The target is the delta subunit of a bacterial F-type ATPase.

Target sequence: MPAPSVRVEAKKLLALSCEAGAVSAERVGAVLTTLTKTRAPHTLRPLLRAYLAAIRRELARGEARIEHAGPLSAADADAIATHFSKALGRSIRPVLRRNDALLAGLRVRVGDDVTDFSAALRLANLAKSLS

Starting minibinder sequence: MKKKKKKKKKELYKAFKKAVKKFKKSPTKEGAKKALLLFIETGEKILTGGPGEFIFELLEMFFELLEEFLELYEKEKKKKKK

In silico complex, binder last:
Amino acid sequence: MPAPSVRVEAKKLLALSCEAGAVSAERVGAVLTTLTKTRAPHTLRPLLRAYLAAIRRELARGEARIEHAGPLSAADADAIATHFSKALGRSIRPVLRRNDALLAGLRVRVGDDVTDFSAALRLANLAKSLS
Amino acid sequence: MKKKKKKKKKELYKAFKKAVKKFKKSPTKEGAKKALLLFIETGEKILTGGPGEFIFELLEMFFELLEEFLELYEKEKKKKKK
Repeated sequence: MPAPSVRVEAKKLLALSCEAGAVSAERVGAVLTTLTKTRAPHTLRPLLRAYLAAIRRELARGEARIEHAGPLSAADADAIATHFSKALGRSIRPVLRRNDALLAGLRVRVGDDVTDFSAALRLANLAKSLS
Repeated sequence: MKKKKKKKKKELYKAFKKAVKKFKKSPTKEGAKKALLLFIETGEKILTGGPGEFIFELLEMFFELLEEFLELYEKEKKKKKK
């Protein structure tokens, strides 16, 4: 477990790494460049561990984990993620996991919330047809 | 999809090996910084050049290779103090 001061600093670095509510590889690169320019290399290891841990936690918040029993197209997965992105006001990406134990439909988890998705899938299909 | 992720992982490892070579030619604090900056710049381009669905796994590898580089720096620093 990282020291409290390192963890606080890593949280600040995570904040700098986010764009529109999502972790940005460009911003992560910029943060790492600044740290490398301004810090001695031997001081970086514990900070980078804490920074990665913070990124992992934030990425979990930005996932729509979609469990599905039948086929699910990339377009359907994107529509589901777009729906949650709009509803939550932050960028949400789909992460697909096949689960043949589901009787029908989809189970979607975003953060701590679990949604039985049959109604939300119908809404996403409707939105796609209106475009 | 797995082919594209595997290709990006190979590119990232190749960039890491180039950075290690650069550091070994100039195994100083400044040489380590220059090699790290090269790796970070190249790695950022690799991470941003593909579909976003791979970014999280590639970020993990990116940080693992950064850790490995820093471990190498510490080993080289200890050799100099002997």

All structures and binding outcomes described here were predicted by computation, and none was measured in an assay.

The first candidate changed the binder's glutamate 44 to aspartate, leucine 66 to arginine and glutamate 67 to aspartate. Glu44 had lain against the target's Gly29 and like-charged Glu26, Leu66 against its Leu32 and Leu48, and Glu67 had formed salt bridges with its Arg45 and Arg49. The predicted interaction suffered badly. No reliable pose emerged, plausibly because arginine brought charge into a hydrophobic patch.

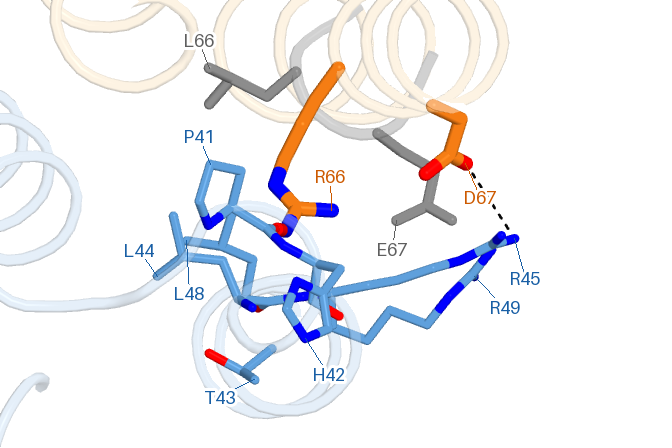
Leucine 66 to arginine and glutamate 67 to aspartate near the target's Arg45, Leu48 and Arg49, with old side chains gray, new ones orange and target residues blue. Throughout, dashed lines are the polar contacts of just the one model drawn; the discussion ignores those that don't recur across predictions.

Again from the starting design, lysine 33 went to glutamine and phenylalanine 63 to serine. Lys33 had hydrogen-bonded to the backbone of the target's Lys37 and touched its Pro41, while Phe63 had nestled among its Val28, Leu32, Tyr51, Leu52 and Ile55. The computed outcome was a steep decline in binding. The binder could not be placed with confidence, and serine probably left that hydrophobic pocket unfilled.

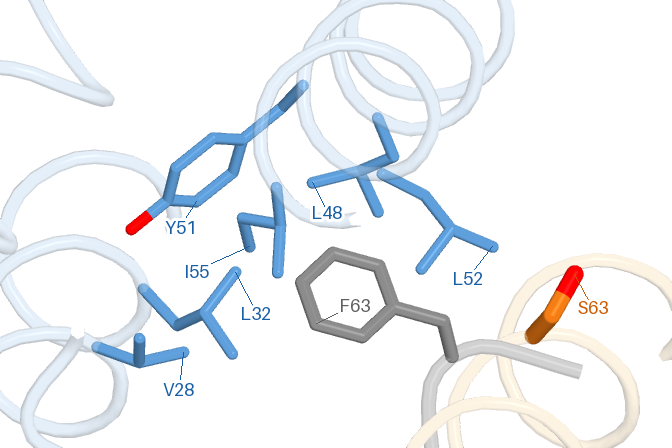
Phenylalanine 63 to serine, overlaid on the earlier pose, among the target's Val28, Leu32, Tyr51, Leu52 and Ile55.

The next candidate combined leucine 47 to valine, phenylalanine 63 to aspartate, glutamate 71 to glutamine and glutamate 74 to threonine. Leu47 had grazed the target's Ala25, Phe63 had filled the pocket, and both glutamates had met the target's Arg45, Glu74 through a salt bridge. Our model suggested that recognition was severely hindered. The pose was uncertain, and the cost of burying a carboxylate at position 63 was a likely contributor.

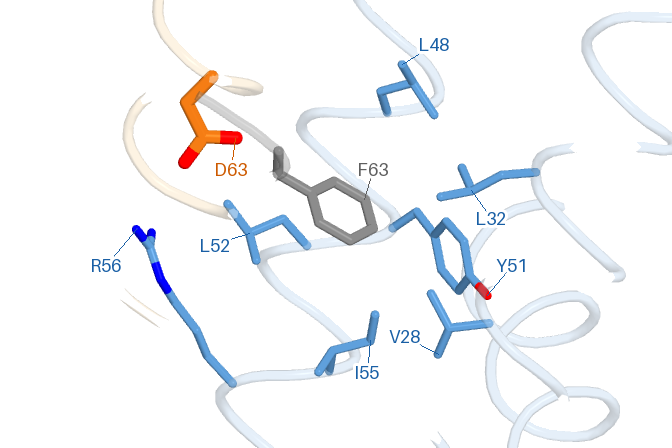
Phenylalanine 63 to aspartate, overlaid on the earlier pose, near the target's Leu32, Tyr51 and Leu52.

Another changed phenylalanine 56 to leucine, glutamate 60 to proline, phenylalanine 63 to tyrosine and leucine 70 to phenylalanine. Besides Phe63 in its pocket, Phe56 had touched the target's Leu59, Glu60 had paired with its Arg56, and Leu70 had rested on its Pro41, Leu44 and Arg45. The modelled interaction suffered greatly, leaving no trustworthy pose. Proline may have disrupted the binder's helix, and tyrosine's hydroxyl may have suited the pocket poorly.

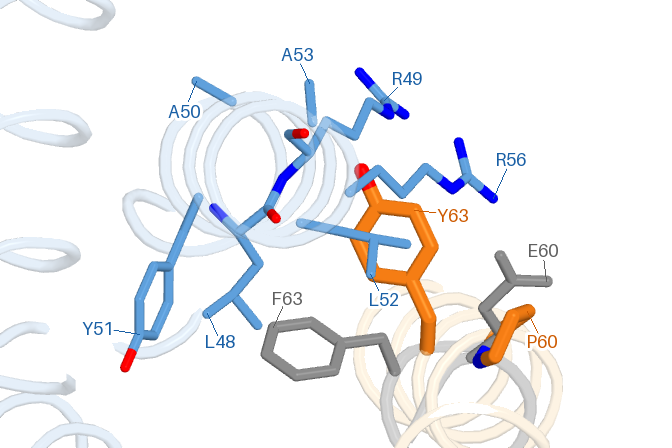
Phenylalanine 63 to tyrosine and glutamate 60 to proline, overlaid on the earlier pose, near the target's Tyr51, Leu52 and Arg56.

Leucine 37 to asparagine, leucine 47 to glutamate and glutamate 74 to aspartate came next. Leu37 had covered the target's Thr33, Thr36 and Lys37, Leu47 had brushed its Ala25, and Glu74 had paired with its Arg45. Predicted binding declined sharply. No firm placement was found, perhaps because asparagine offered less nonpolar surface and aspartate less reach.

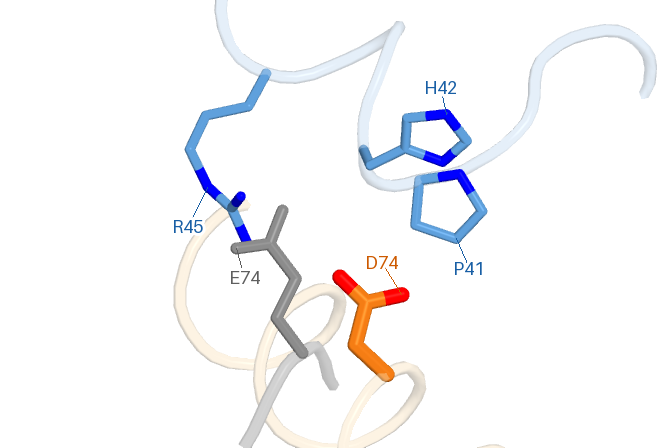
Glutamate 74 to aspartate beside the target's Pro41, His42 and Arg45.

Lysine 33 to tyrosine was then paired with isoleucine 55 to valine. Lys33 had bonded to the backbone of the target's Lys37, whereas Ile55 had only skimmed its Ala25. The model suggested that the pair greatly hindered recognition. The pose was unresolved, but losing a flexible, positively charged hydrogen-bond donor seemed the likelier cause.

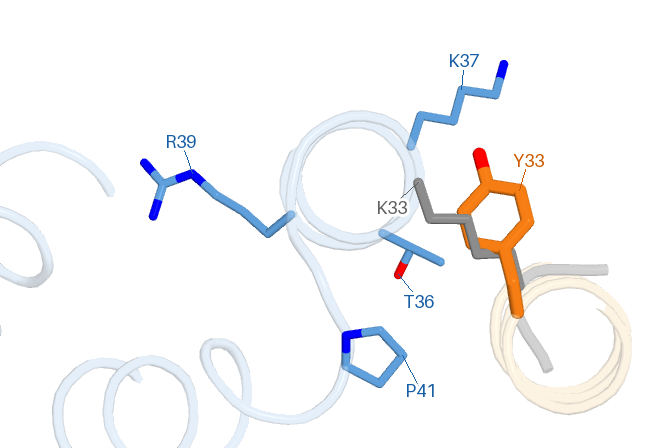
Lysine 33 to tyrosine near the target's Thr36, Lys37, Arg39 and Pro41.

A further candidate carried alanine 32 to serine, isoleucine 40 to glutamate, threonine 48 to valine and glutamate 60 to histidine. On the target, Ala32 had grazed Pro41, Ile40 had pressed against Gly29 and Leu32, Thr48 had met Ala25 and Glu26, and Glu60 had paired with Arg56. The computed interaction suffered heavily. No dependable pose remained, possibly because a charge now faced the target's Leu32 while the acid opposite its Arg56 was gone.

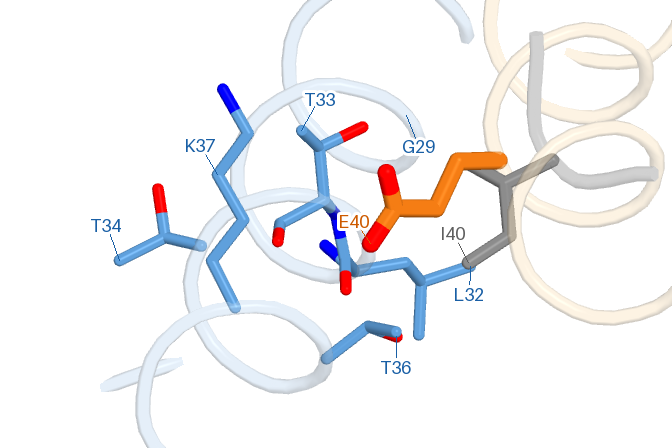
Isoleucine 40 to glutamate, overlaid on the earlier pose, near the target's Gly29, Leu32 and Thr33.

Leucine 37 to phenylalanine and isoleucine 40 to methionine altered neighbors that had covered the target helix from Gly29 to Lys37. The predicted outcome was a large decline in binding, with no convincing pose. Both replacements were hydrophobic, which suggested that shape mattered here too.

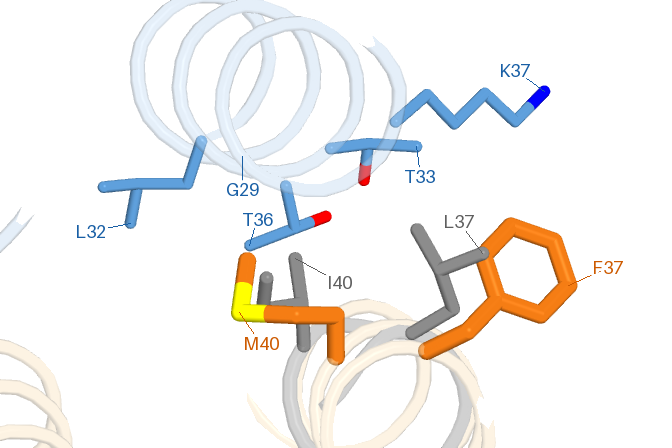
Isoleucine 40 to methionine and leucine 37 to phenylalanine along the target's Gly29, Leu32, Thr33, Thr36 and Lys37.

Glutamate 71 to serine and glutamate 74 to tyrosine replaced residues that had both contacted the target's Arg45. Our model suggested that this strongly hindered recognition. The binder found no reliable position, perhaps because it had lost negative charge opposite a basic stretch of the target.

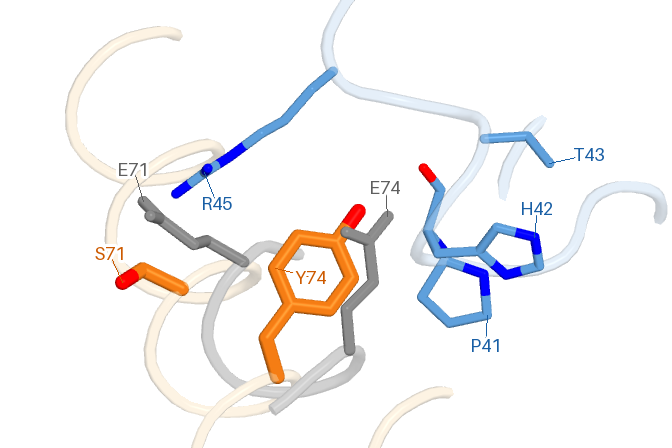
Glutamate 74 to tyrosine and glutamate 71 to serine near the target's His42 and Arg45.

Lysine 29 to tyrosine was tested with threonine 48 to histidine. Lys29 had lightly touched the target's Ala40 and Pro41, and Thr48 had sat against its Ala25 and Glu26. The predicted interaction suffered severely, and the pose became uncertain. These peripheral contacts did not readily explain so large a loss.

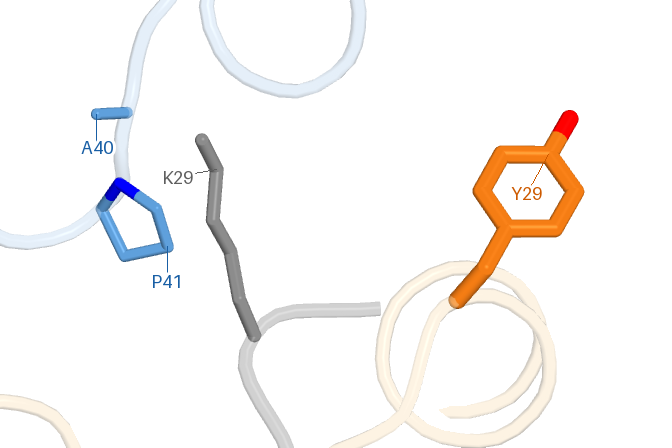
Lysine 29 to tyrosine, overlaid on the earlier pose, beside the target's Ala40 and Pro41.

Leucine 37 to phenylalanine returned, with glutamate 60 to asparagine and glutamate 74 to serine. Leu37 had lain on the target's Thr33, Thr36 and Lys37, and the glutamates had paired with its Arg56 and Arg45. Computed binding fell steeply, without a credible pose. Either the bulkier ring or the missing acids could have been responsible.

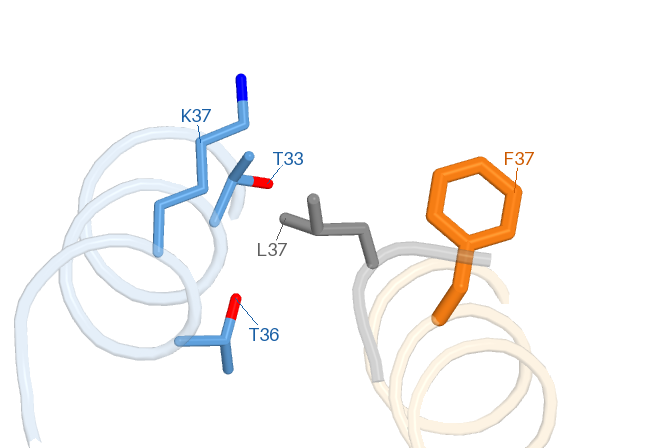
Leucine 37 to phenylalanine beside the target's Thr33, Thr36 and Lys37.

With the starting design still the best so far, phenylalanine 56 went to methionine and glutamate 67 to methionine. Phe56 had touched the target's Leu59, and Glu67 had paired with its Arg45 and Arg49. The model suggested that these substitutions enhanced recognition, and both were kept. Met56 contacted the target's Arg56 and Leu59, Met67 lay on its Leu48 and Arg49, and the binder's Phe54 reached the target's Ala25. Flexible nonpolar chains may have extended the hydrophobic contact enough to outweigh the lost salt bridges.

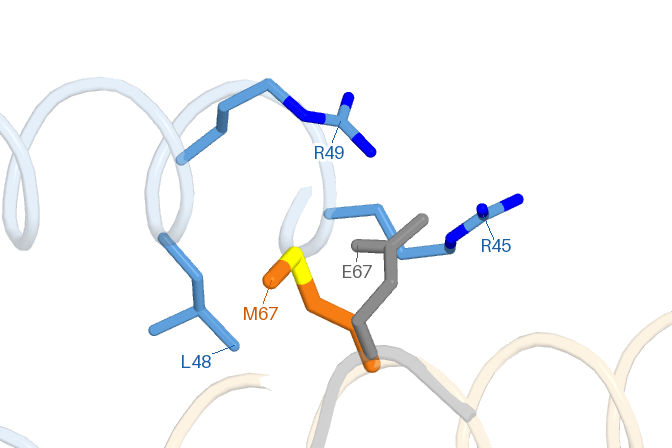
Glutamate 67 to methionine near the target's Arg45, Leu48 and Arg49.

On that design, lysine 33 went to valine, isoleucine 40 to valine and glutamate 60 to aspartate. Lys33 had been bonding to the backbone of the target's Arg39, Ile40 touching its Gly29 and Leu32, and Glu60 pairing with its Arg56. The predicted interaction suffered greatly. The pose shifted: Val33 merely grazed the target's Thr36, and Val40 kept Leu32 but lost Gly29, although Asp60 retained the salt bridge. The shorter side chains probably gave up too much contact.

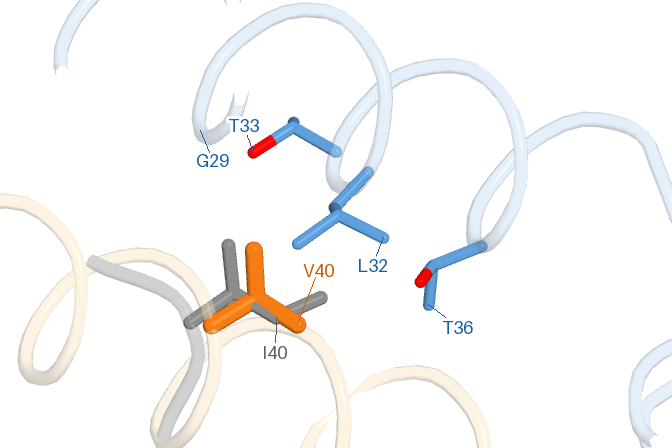
Isoleucine 40 to valine near the target's Gly29, Leu32 and Thr33.

The next candidate combined lysine 33 to phenylalanine, glutamate 60 to arginine, tyrosine 73 to aspartate and glutamate 74 to arginine. Lys33 had bonded to the target's backbone, Glu60 had paired with its Arg56, Tyr73 had covered its Pro41, and Glu74 had touched its His42. Modelled binding declined drastically, with no secure pose. The new arginines were probably repelled by this arginine-rich surface, and phenylalanine's side chain could not replace the hydrogen bond.

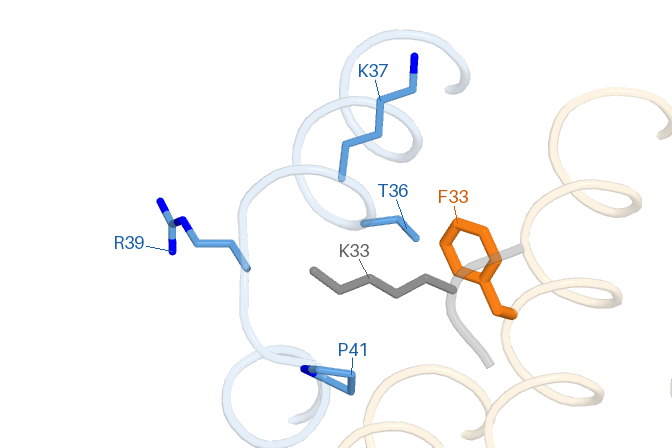
Lysine 33 to phenylalanine, overlaid on the earlier pose, near the target's Lys37, Arg39 and Pro41.

Tyrosine 13 to lysine, lysine 33 to arginine and phenylalanine 69 to leucine followed. Only Lys33 had made steady contact, with the target's Pro41 and Arg39 backbone. Our model suggested that recognition was enhanced, and this became the best design so far. Arg33 lay against the target's Thr36 and bonded to the backbone of both Thr36 and Arg39. Arginine's multiple donors plausibly suited the carbonyls exposed at the end of this target helix, though the other substitutions might have helped through the binder's fold.

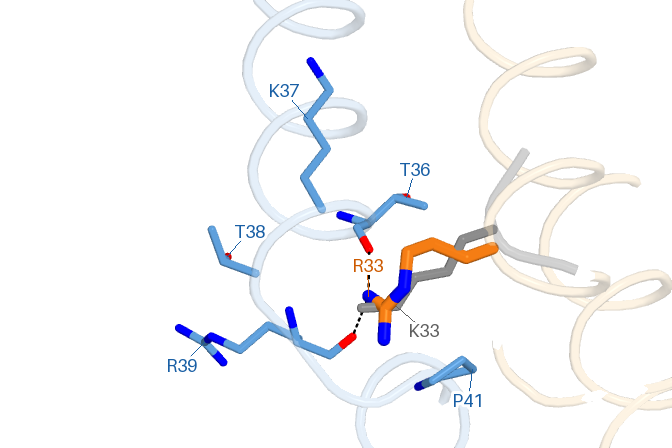
Lysine 33 to arginine beside the target's Thr36, Lys37 and Arg39.

To this were added glutamate 44 to methionine, glycine 52 to lysine, phenylalanine 62 to leucine and lysine 77 to serine. Glu44 had sat by the target's Glu26 and Gly29, Phe62 had touched its Leu32, Lys77 had brushed its His42, and Gly52 had made no steady contact. The predicted interaction benefited, and all were carried forward. Met44 lay on the target's Ala25 and Gly29, while Leu62 only grazed its Leu32. The binder's Arg33, Met56 and Leu59 gained the target's Lys37 backbone, Val23 and Val28, respectively, though Ile40 and Thr48 lost contacts. Relief of repulsion from the target's Glu26 was a plausible contributor.

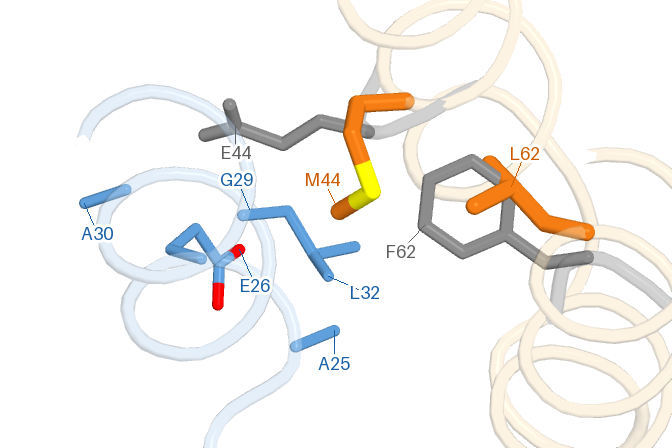
Glutamate 44 to methionine and phenylalanine 62 to leucine near the target's Ala25, Glu26, Gly29 and Leu32.

From there, arginine 33 went to tyrosine, isoleucine 40 to valine, methionine 44 to proline and glutamate 76 to lysine. Arg33 had bonded to the target's backbone at Thr36, Lys37 and Arg39, Ile40 had touched its Leu32, Met44 had covered its Ala25 and Gly29, and Glu76 had no steady partner. The computed outcome was a decline in binding. Tyr33 bonded only to the target's Thr36, and Pro44 lost Ala25, although Val40 added Thr33. Fewer hydrogen bonds and a proline within a helix probably both counted against it.

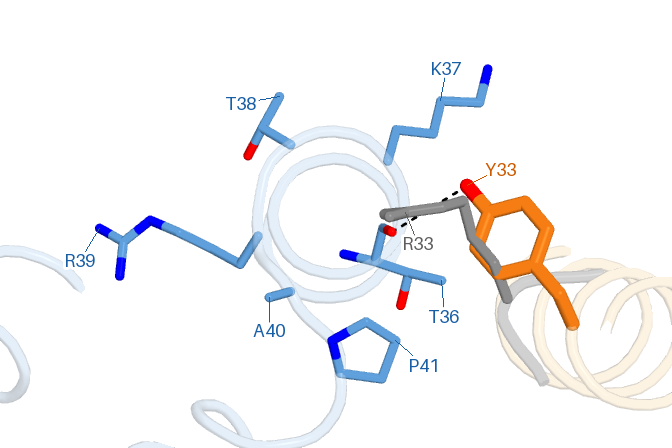
Arginine 33 to tyrosine near the target's Thr36, Lys37 and Arg39.

The same parent received leucine 36 to aspartate, phenylalanine 63 to tyrosine and leucine 70 to tryptophan. Leu36 had touched the target's Thr36, Phe63 had filled its pocket, and Leu70 had rested on its Pro41, Leu44 and Arg45. The model suggested that recognition was greatly hindered. The binder shifted, with Asp36 still against the target's Thr36 but Trp70 touching only Leu44. Tyr63 met the target's Leu48, Arg49 and Leu52, leaving Val28, Leu32, Tyr51 and Ile55, as if the pocket could not accommodate its hydroxyl.

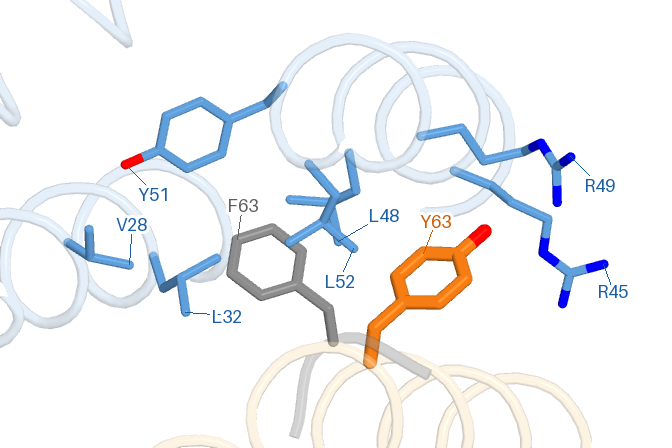
Phenylalanine 63 to tyrosine among the target's Leu32, Leu48, Arg49, Tyr51 and Leu52.

The best design overall was the candidate that introduced Met44, Lys52, Leu62 and Ser77, having inherited Met56, Met67, Lys13, Arg33 and Leu69. It had a confidently modelled interface and was predicted to bind far better than the start.

Final sequence: MKKKKKKKKKELKKAFKKAVKKFKKSPTKEGARKALLLFIETGMKILTGGPKEFIMELLEMLFELLMELLELYEKESKKKKK

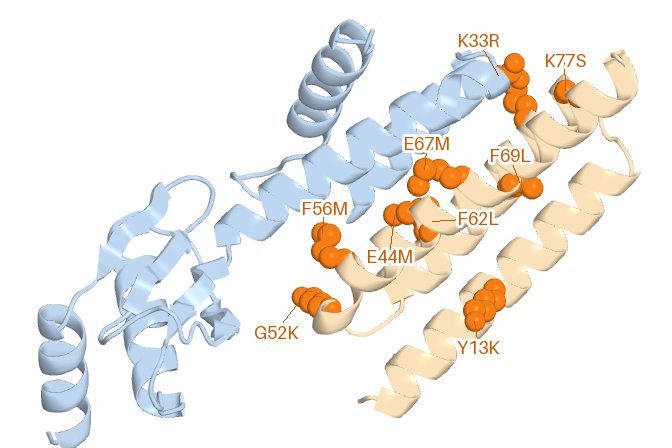
The final complex, with the target pale blue, the binder pale orange and side chains that differ from the start as orange spheres.

The predictions favored a hydrophobic center, with the binder's Phe63 in the pocket formed by the target's Val28, Leu32, Tyr51, Leu52 and Ile55. Around it they favored aliphatic side chains at binder positions 36, 37, 40, 59, 66 and 70, and methionines at 44, 56 and 67. At the edges, they favored Arg33 against the target's backbone from Thr36 to Arg39, Tyr73 on its Pro41, glutamates 60 and 64 facing its Arg56, and glutamates 71 and 74 facing its Arg45.

They disfavored polar or charged residues in the center, larger rings at binder positions 37 and 70, helical prolines, an acid beside the target's Glu26, and replacing the acids at 60, 71 and 74. Every candidate carried several substitutions, so each of these preferences remained an inference from combined changes.